The binder covers a surface of the Aurantimonas DUF2380 domain-containing protein where β-strands, bordered by loops and helices, present hydrophobic side chains beside several acidic ones. All structures and binding outcomes described here come from computation, and none has been measured.

Target sequence: MSRSSSNTRLRTLVLIVAAGLGFGTPAGAAQSRIALADIYYLDTSGEPGERTAEHAARTKLFQSVLGEELERDGAFAVEPLACGRPDCSIGAISVEDAVEAARRSGADYVLLGAIQKISTLIGTGRIDVIEIATKQDVVSRVLSFRGDTDDAFRRAAEFAARSVAGAGLGRGKASPDAVTPAPKP

The binder is a 122-residue nanobody with this starting sequence: EVQLVESGGGLVQPGGSLTLSCAASGFSSSNNFMAWYRQAPGKKRELVAGIVSVLFIFYMDSVKGRFTISRDNAKNSVYLQMNSLRAEDTAVYYCAATKGPGGVVKIGDLYWGQGTLVTVSS

Numbering is sequential along each chain and follows no antibody scheme. Of the binder's three variable loops, CDR1 meets target L42, A92 and I93, CDR2 covers a patch including Y40, L42, I90 and V95, and CDR3 pairs its backbone with target Y41 and D43. Each variant is compared with the working design, the best so far, which is initially the starting sequence.

## Variant 1: L55D and V105T

Binder L55 in CDR2 contacts target V95 and I130, and its backbone hydrogen-bonds to R126. V105 in CDR3 rests on target L42 and pairs with the D43 backbone. By prediction, the two substitutions are a large loss for binding. No reliable pose emerges. Both make a hydrophobic contact more polar, but this variant cannot separate their effects.

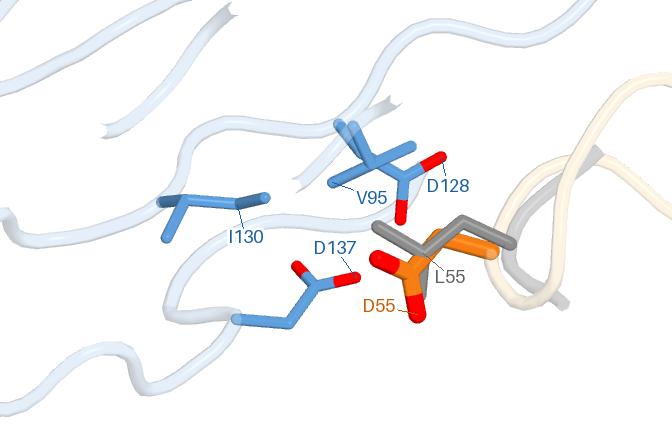
L55D with target V95, D128, I130 and D137, showing the old side chain in gray, the new one in orange and target residues in blue. Here and below, any dashes link polar atoms that lie close in one sampled model; only those that persist from model to model count as bonds in the text.

## Variant 2: L55Q

Neutral glutamine replaces the same leucine beside target V95 and I130. The predicted result: essentially no change in binding. Q55 loses both packing contacts but keeps the backbone bond to target R126, while CDR3 gains contacts with target Y40, D87 and A92. These gains may offset the lost packing. The working design keeps leucine.

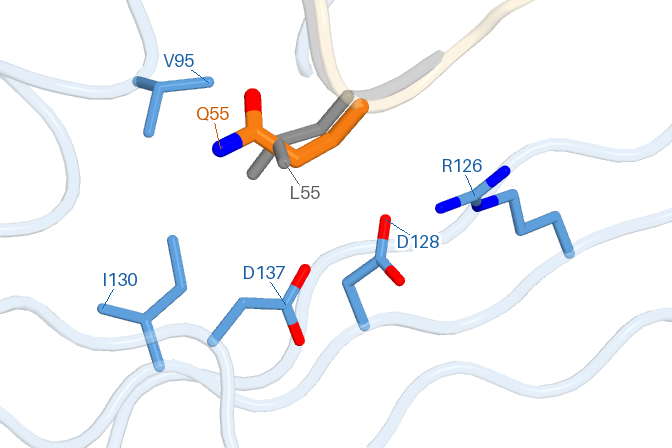
L55Q with target V95, R126, D128, I130 and D137.

## Variant 3: N31S

N31 in CDR1 lies against target I93 and hydrogen-bonds to the A92 backbone. Following N31S, the binder is expected to bind about as tightly as the working design. Serine keeps the I93 contact and bonds to the backbone of target S94 instead, apparently an even exchange. It is not adopted.

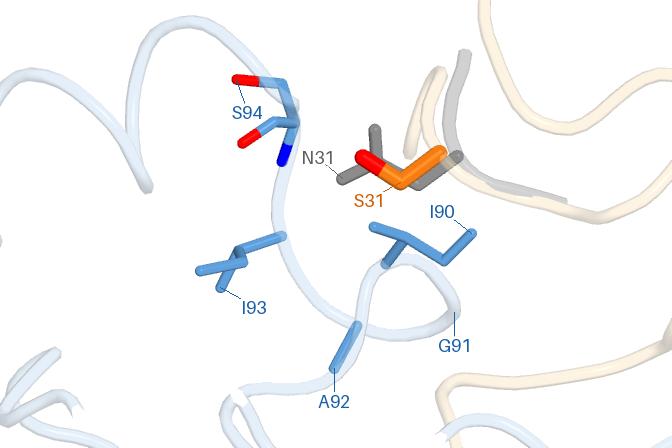
N31S with the target stretch from I90 to S94.

## Variant 4: F33I

Isoleucine replaces a CDR1 phenylalanine that rests on target L42. As modelled, F33I is neutral for binding and is not retained. The pose shifts, I33 meets target Y40 instead, and binder G102 gains a backbone bond with target G91. The new contacts seem to balance the old one.

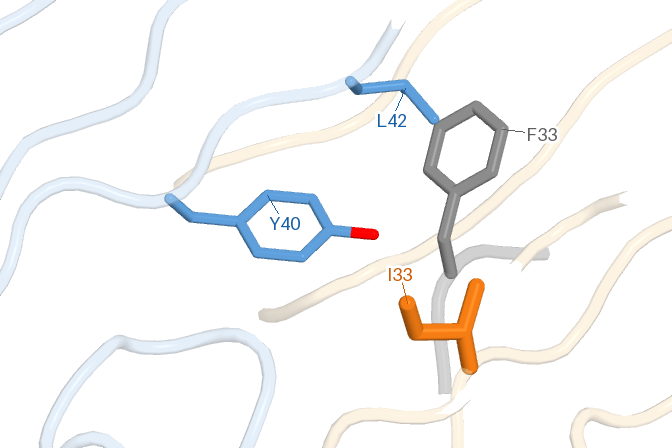
F33I with target Y40 and L42.

## Variant 5: V52Y

V52 in CDR2 sits against target Y40 and I90. The prediction for V52Y: a much worse binder. The variant cannot be placed on the target with confidence, probably because a tyrosine ring needs more room than this site offers.

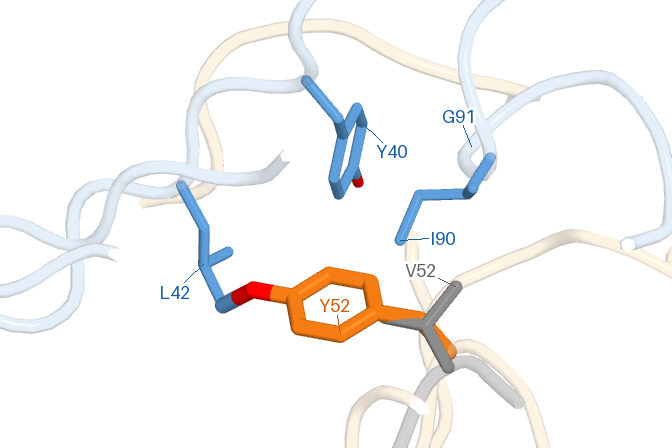
V52Y with target Y40, L42, I90 and G91.

## Variant 6: S53I and V104S

S53 in CDR2 only grazes target V95, while V104 in CDR3 packs against target Y41 and D43. With both substitutions, the binder is predicted to bind far less tightly. Its placement is uncertain. Crowding by isoleucine, packing lost with serine, or both could be responsible.

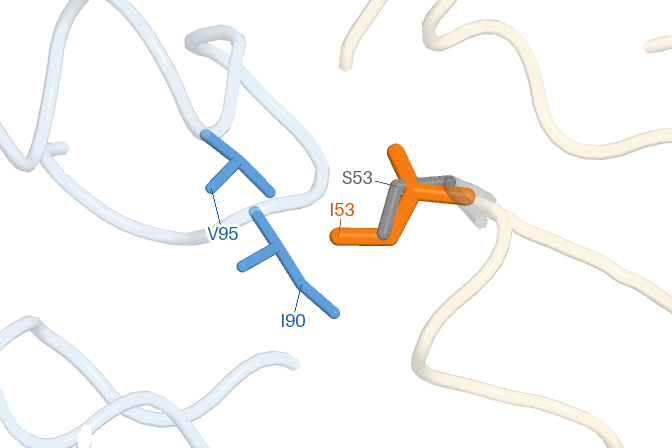
S53I with target I90 and V95.

## Variant 7: F56H and G103L

F56 in CDR2 contacts target I90, L112, G113, R126 and D128, and G103 in CDR3 pairs with the backbone of target Y41. In the computation, these substitutions are a large loss for binding. No dependable pose results. Histidine may be too polar for its site, or leucine may distort a backbone arrangement that glycine allows.

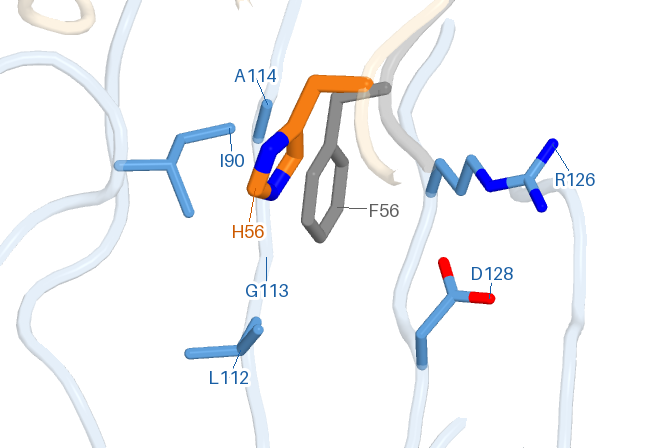
F56H, overlaid on the working design's pose, with target I90, L112, G113, A114, R126 and D128.

## Variant 8: L55D

Aspartate replaces the leucine that contacts target V95 and I130, this time as the only substitution. The computed outcome: a much worse binder, with no well-defined pose. Since glutamine is tolerated here, the likely cause is repulsion from nearby target D128 and D137. L55D is enough to account for variant 1, leaving the effect of V105T unknown.

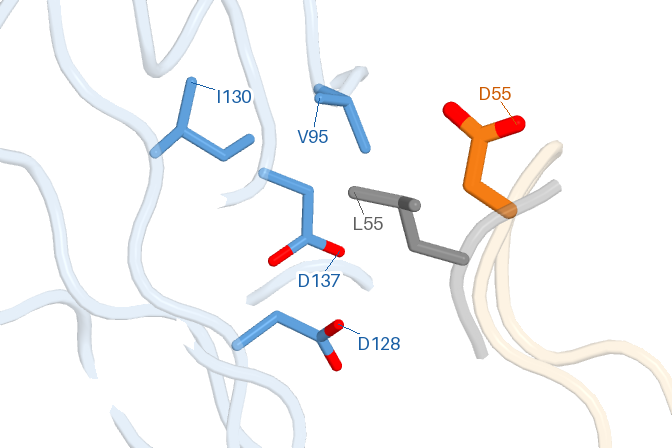
L55D, overlaid on the working design's pose, with target V95, D128, I130 and D137.

## Variant 9: F58L

F58 in CDR2 covers target L42 and A114. After F58L, the binder is expected to hold the target about as tightly as before. L58 contacts target Q116 instead, and binder F56 trades target L112 and G113 for Y40. The hydrophobic cluster appears able to rearrange, and the working design keeps F58.

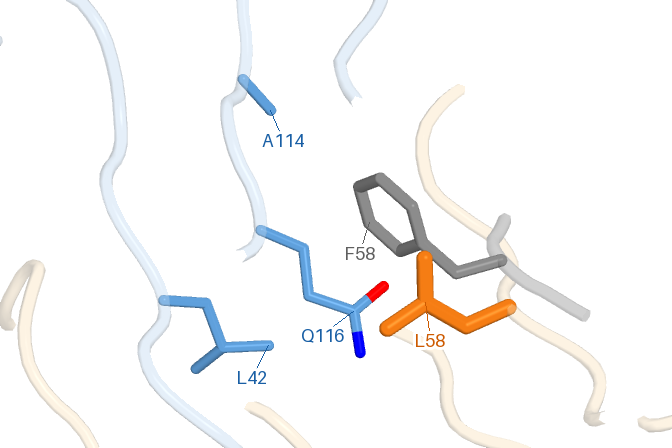
F58L with target L42, A114 and Q116.

## Variant 10: V52P

Proline replaces the CDR2 valine that touches target Y40 and I90. By prediction, V52P is a loss for binding. The pose is too uncertain to assign contacts. Proline is close to valine in size, so its constrained backbone and missing amide hydrogen are likelier causes than crowding.

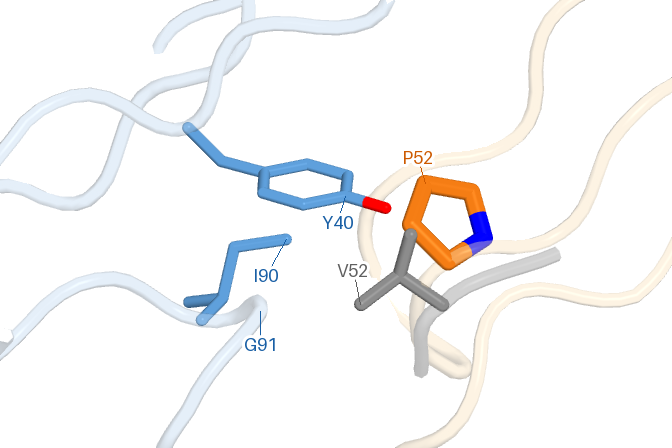
V52P with target Y40, I90 and G91.

## Variant 11: S53M and K106R

Binder S53 lightly touches target V95, and K106 in CDR3 hydrogen-bonds to the backbone of target G49. The modelled result for the pair: a much worse binder. No clear pose is found. Methionine may crowd CDR2, or arginine may fail to reproduce the lysine's bond despite keeping its charge.

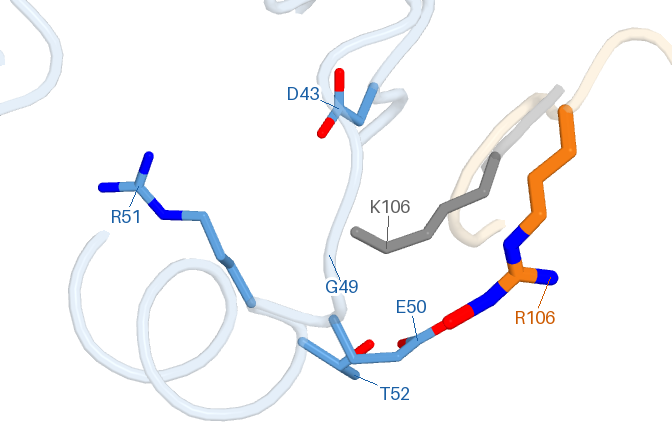
K106R with target D43, G49, E50, R51 and T52.

## Variant 12: L55Q and K106Y

This variant replaces both the leucine beside target V95 and I130 and the lysine bonded to target G49. Following these substitutions, the binder is predicted to bind far less tightly. It has no reliable placement. L55Q alone is neutral, which implicates K106Y or the combination. Tyrosine plausibly sacrifices both the G49 bond and a useful positive charge near target D43.

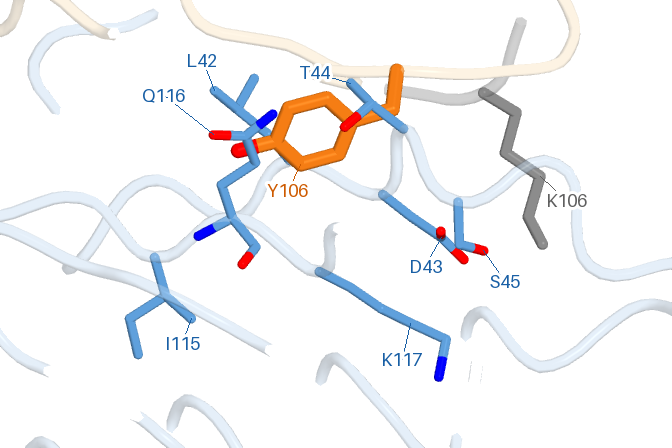
K106Y, overlaid on the working design's pose, with target L42 to S45 and I115 to K117.

## Variant 13: F33L

Leucine replaces the CDR1 phenylalanine on target L42. As modelled, F33L is a gain for binding, and it enters the working design. L33 keeps the L42 contact. Binder F56 gains target Y40 and L42 while leaving L112 and G113, and binder V52 loses target I90. The benefit may lie in this repacking of neighbours more than in size, since isoleucine gives no such gain.

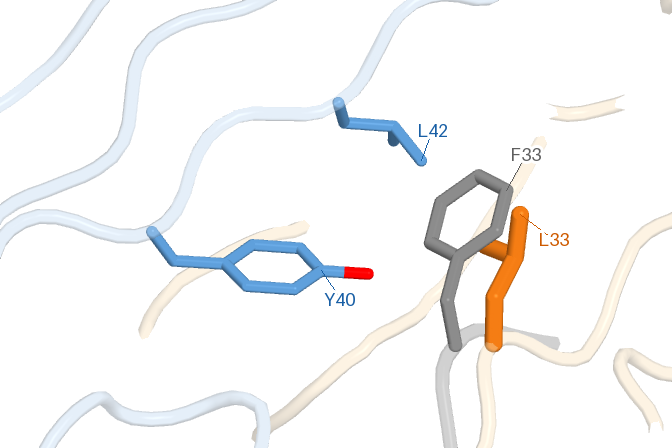
F33L with target Y40 and L42.

## Variant 14: F56L

Binder F56 now contacts target Y40, L42, I90, A114 and Q116. The prediction for F56L: no appreciable change in binding. Leucine keeps all of these but Q116, although binder L33 loses target L42. Hydrophobic bulk seems to suffice without an aromatic ring. The working design retains F56.

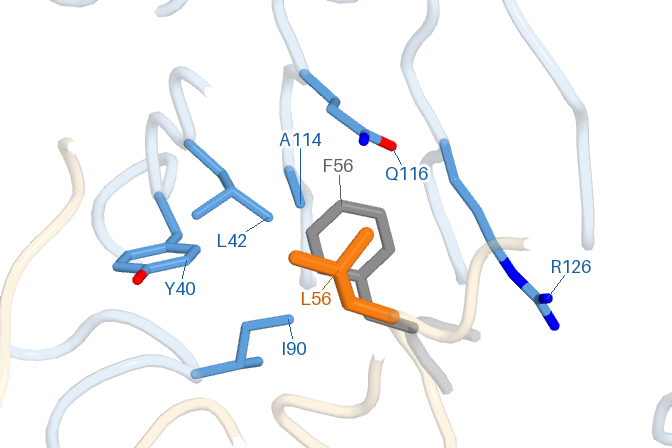
F56L with target Y40, L42, I90, A114, Q116 and R126.

## Variant 15: N31Y and L33W

In CDR1, N31 now only brushes target G91 to S94, and L33 rests on target L42. With both substitutions, the binder is expected to bind about as tightly as the working design. Y31 packs along that stretch, and W33 reaches target L42 and T44. However, binder L55 loses its bond to target R126, and binder F58 leaves L42. Gains and losses may cancel, and neither substitution is kept.

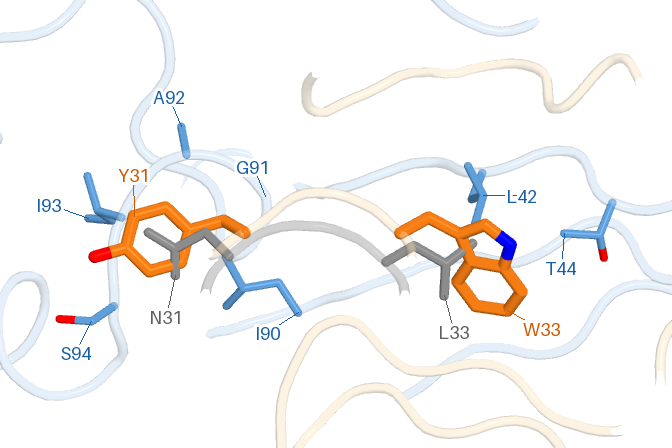
N31Y and L33W with target L42, T44 and I90 to S94.

## Variant 16: G102F

The backbone of G102 in CDR3 hydrogen-bonds to target Y40. In the computation, G102F is a large loss for binding. No trustworthy pose remains. The loop probably needs glycine's flexibility or small size to approach the target this closely.

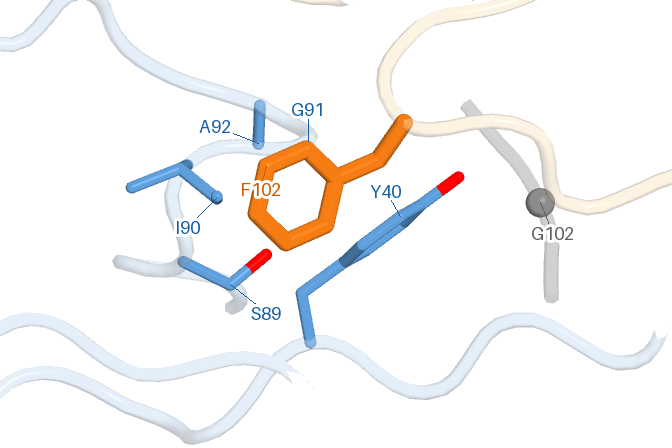
G102F, overlaid on the working design's pose, with target Y40 and S89 to A92.

## Variant 17: P101L

P101 in CDR3 makes marginal contact with target G91. The predicted outcome of P101L: a better binder, which becomes the working design. Leucine touches G91 just as lightly, so the contacts do not explain the gain. Removing proline's constraint may let the loop settle more favorably.

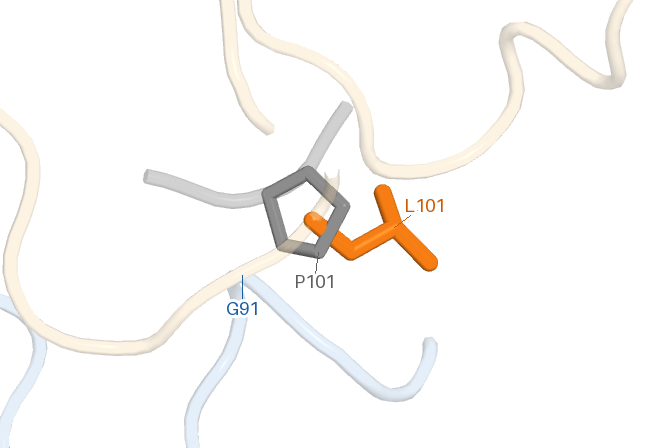
P101L with target G91.

## Variant 18: N32R and G108S

Neither N32 in CDR1 nor G108 in CDR3 contacts the target consistently. Following both substitutions, the binder is predicted to bind more tightly, and both are carried forward. R32 just reaches target G91, and S108 still has no persistent contact. These contacts do not account for the gain, and neither substitution can be credited alone.

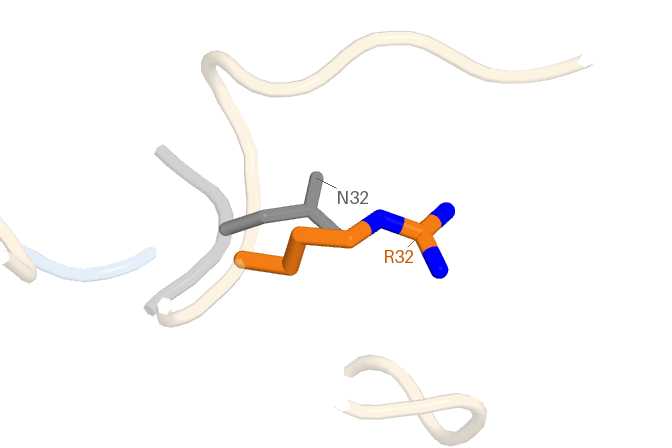
N32R, with no target residue near enough to be drawn.

## The resulting design

The best design overall is variant 18, which carries N32R, F33L, P101L and G108S and is predicted to bind far better than the starting design.

Final sequence: EVQLVESGGGLVQPGGSLTLSCAASGFSSSNRLMAWYRQAPGKKRELVAGIVSVLFIFYMDSVKGRFTISRDNAKNSVYLQMNSLRAEDTAVYYCAATKGLGGVVKISDLYWGQGTLVTVSS

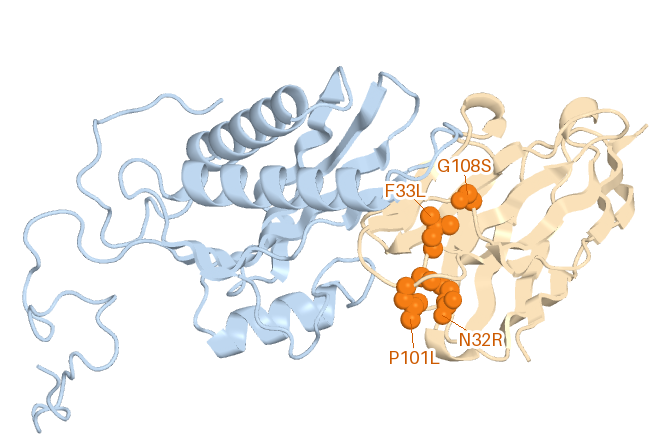
The final complex, with the target in pale blue, the binder in pale orange and side chains that differ from the start as orange spheres.

## What the predictions favor

The confidently modelled final interface has two main parts. The first is a hydrophobic cluster in which binder L33, V52, F56 and F58 together cover target Y40, L42 and I90, with framework L47 on target T44. The predictions favor leucine over phenylalanine or isoleucine at binder position 33, and valine at 52. Either phenylalanine or leucine serves at 56 or 58. Nearby, binder L55 contacts target V95, L112 and D128, and neutral glutamine is tolerated in its place.

The second part is CDR3, where G103, V105 and I107 form backbone bonds along target Y41 and D43. Binder V104 and V105 add hydrophobic packing, and K106 lies on target D43 while bonding to the E47 and G49 backbones. The predictions favor keeping this segment intact, with glycine at 102, leucine at 101, and the R32 and S108 pair at the interface margins.

They disfavor aspartate at binder position 55, tyrosine or proline at 52, and a bulky ring at 102. Larger residues at 53, histidine at 56 and substitutions at 103 to 106 also warrant caution, although that evidence comes only from paired changes.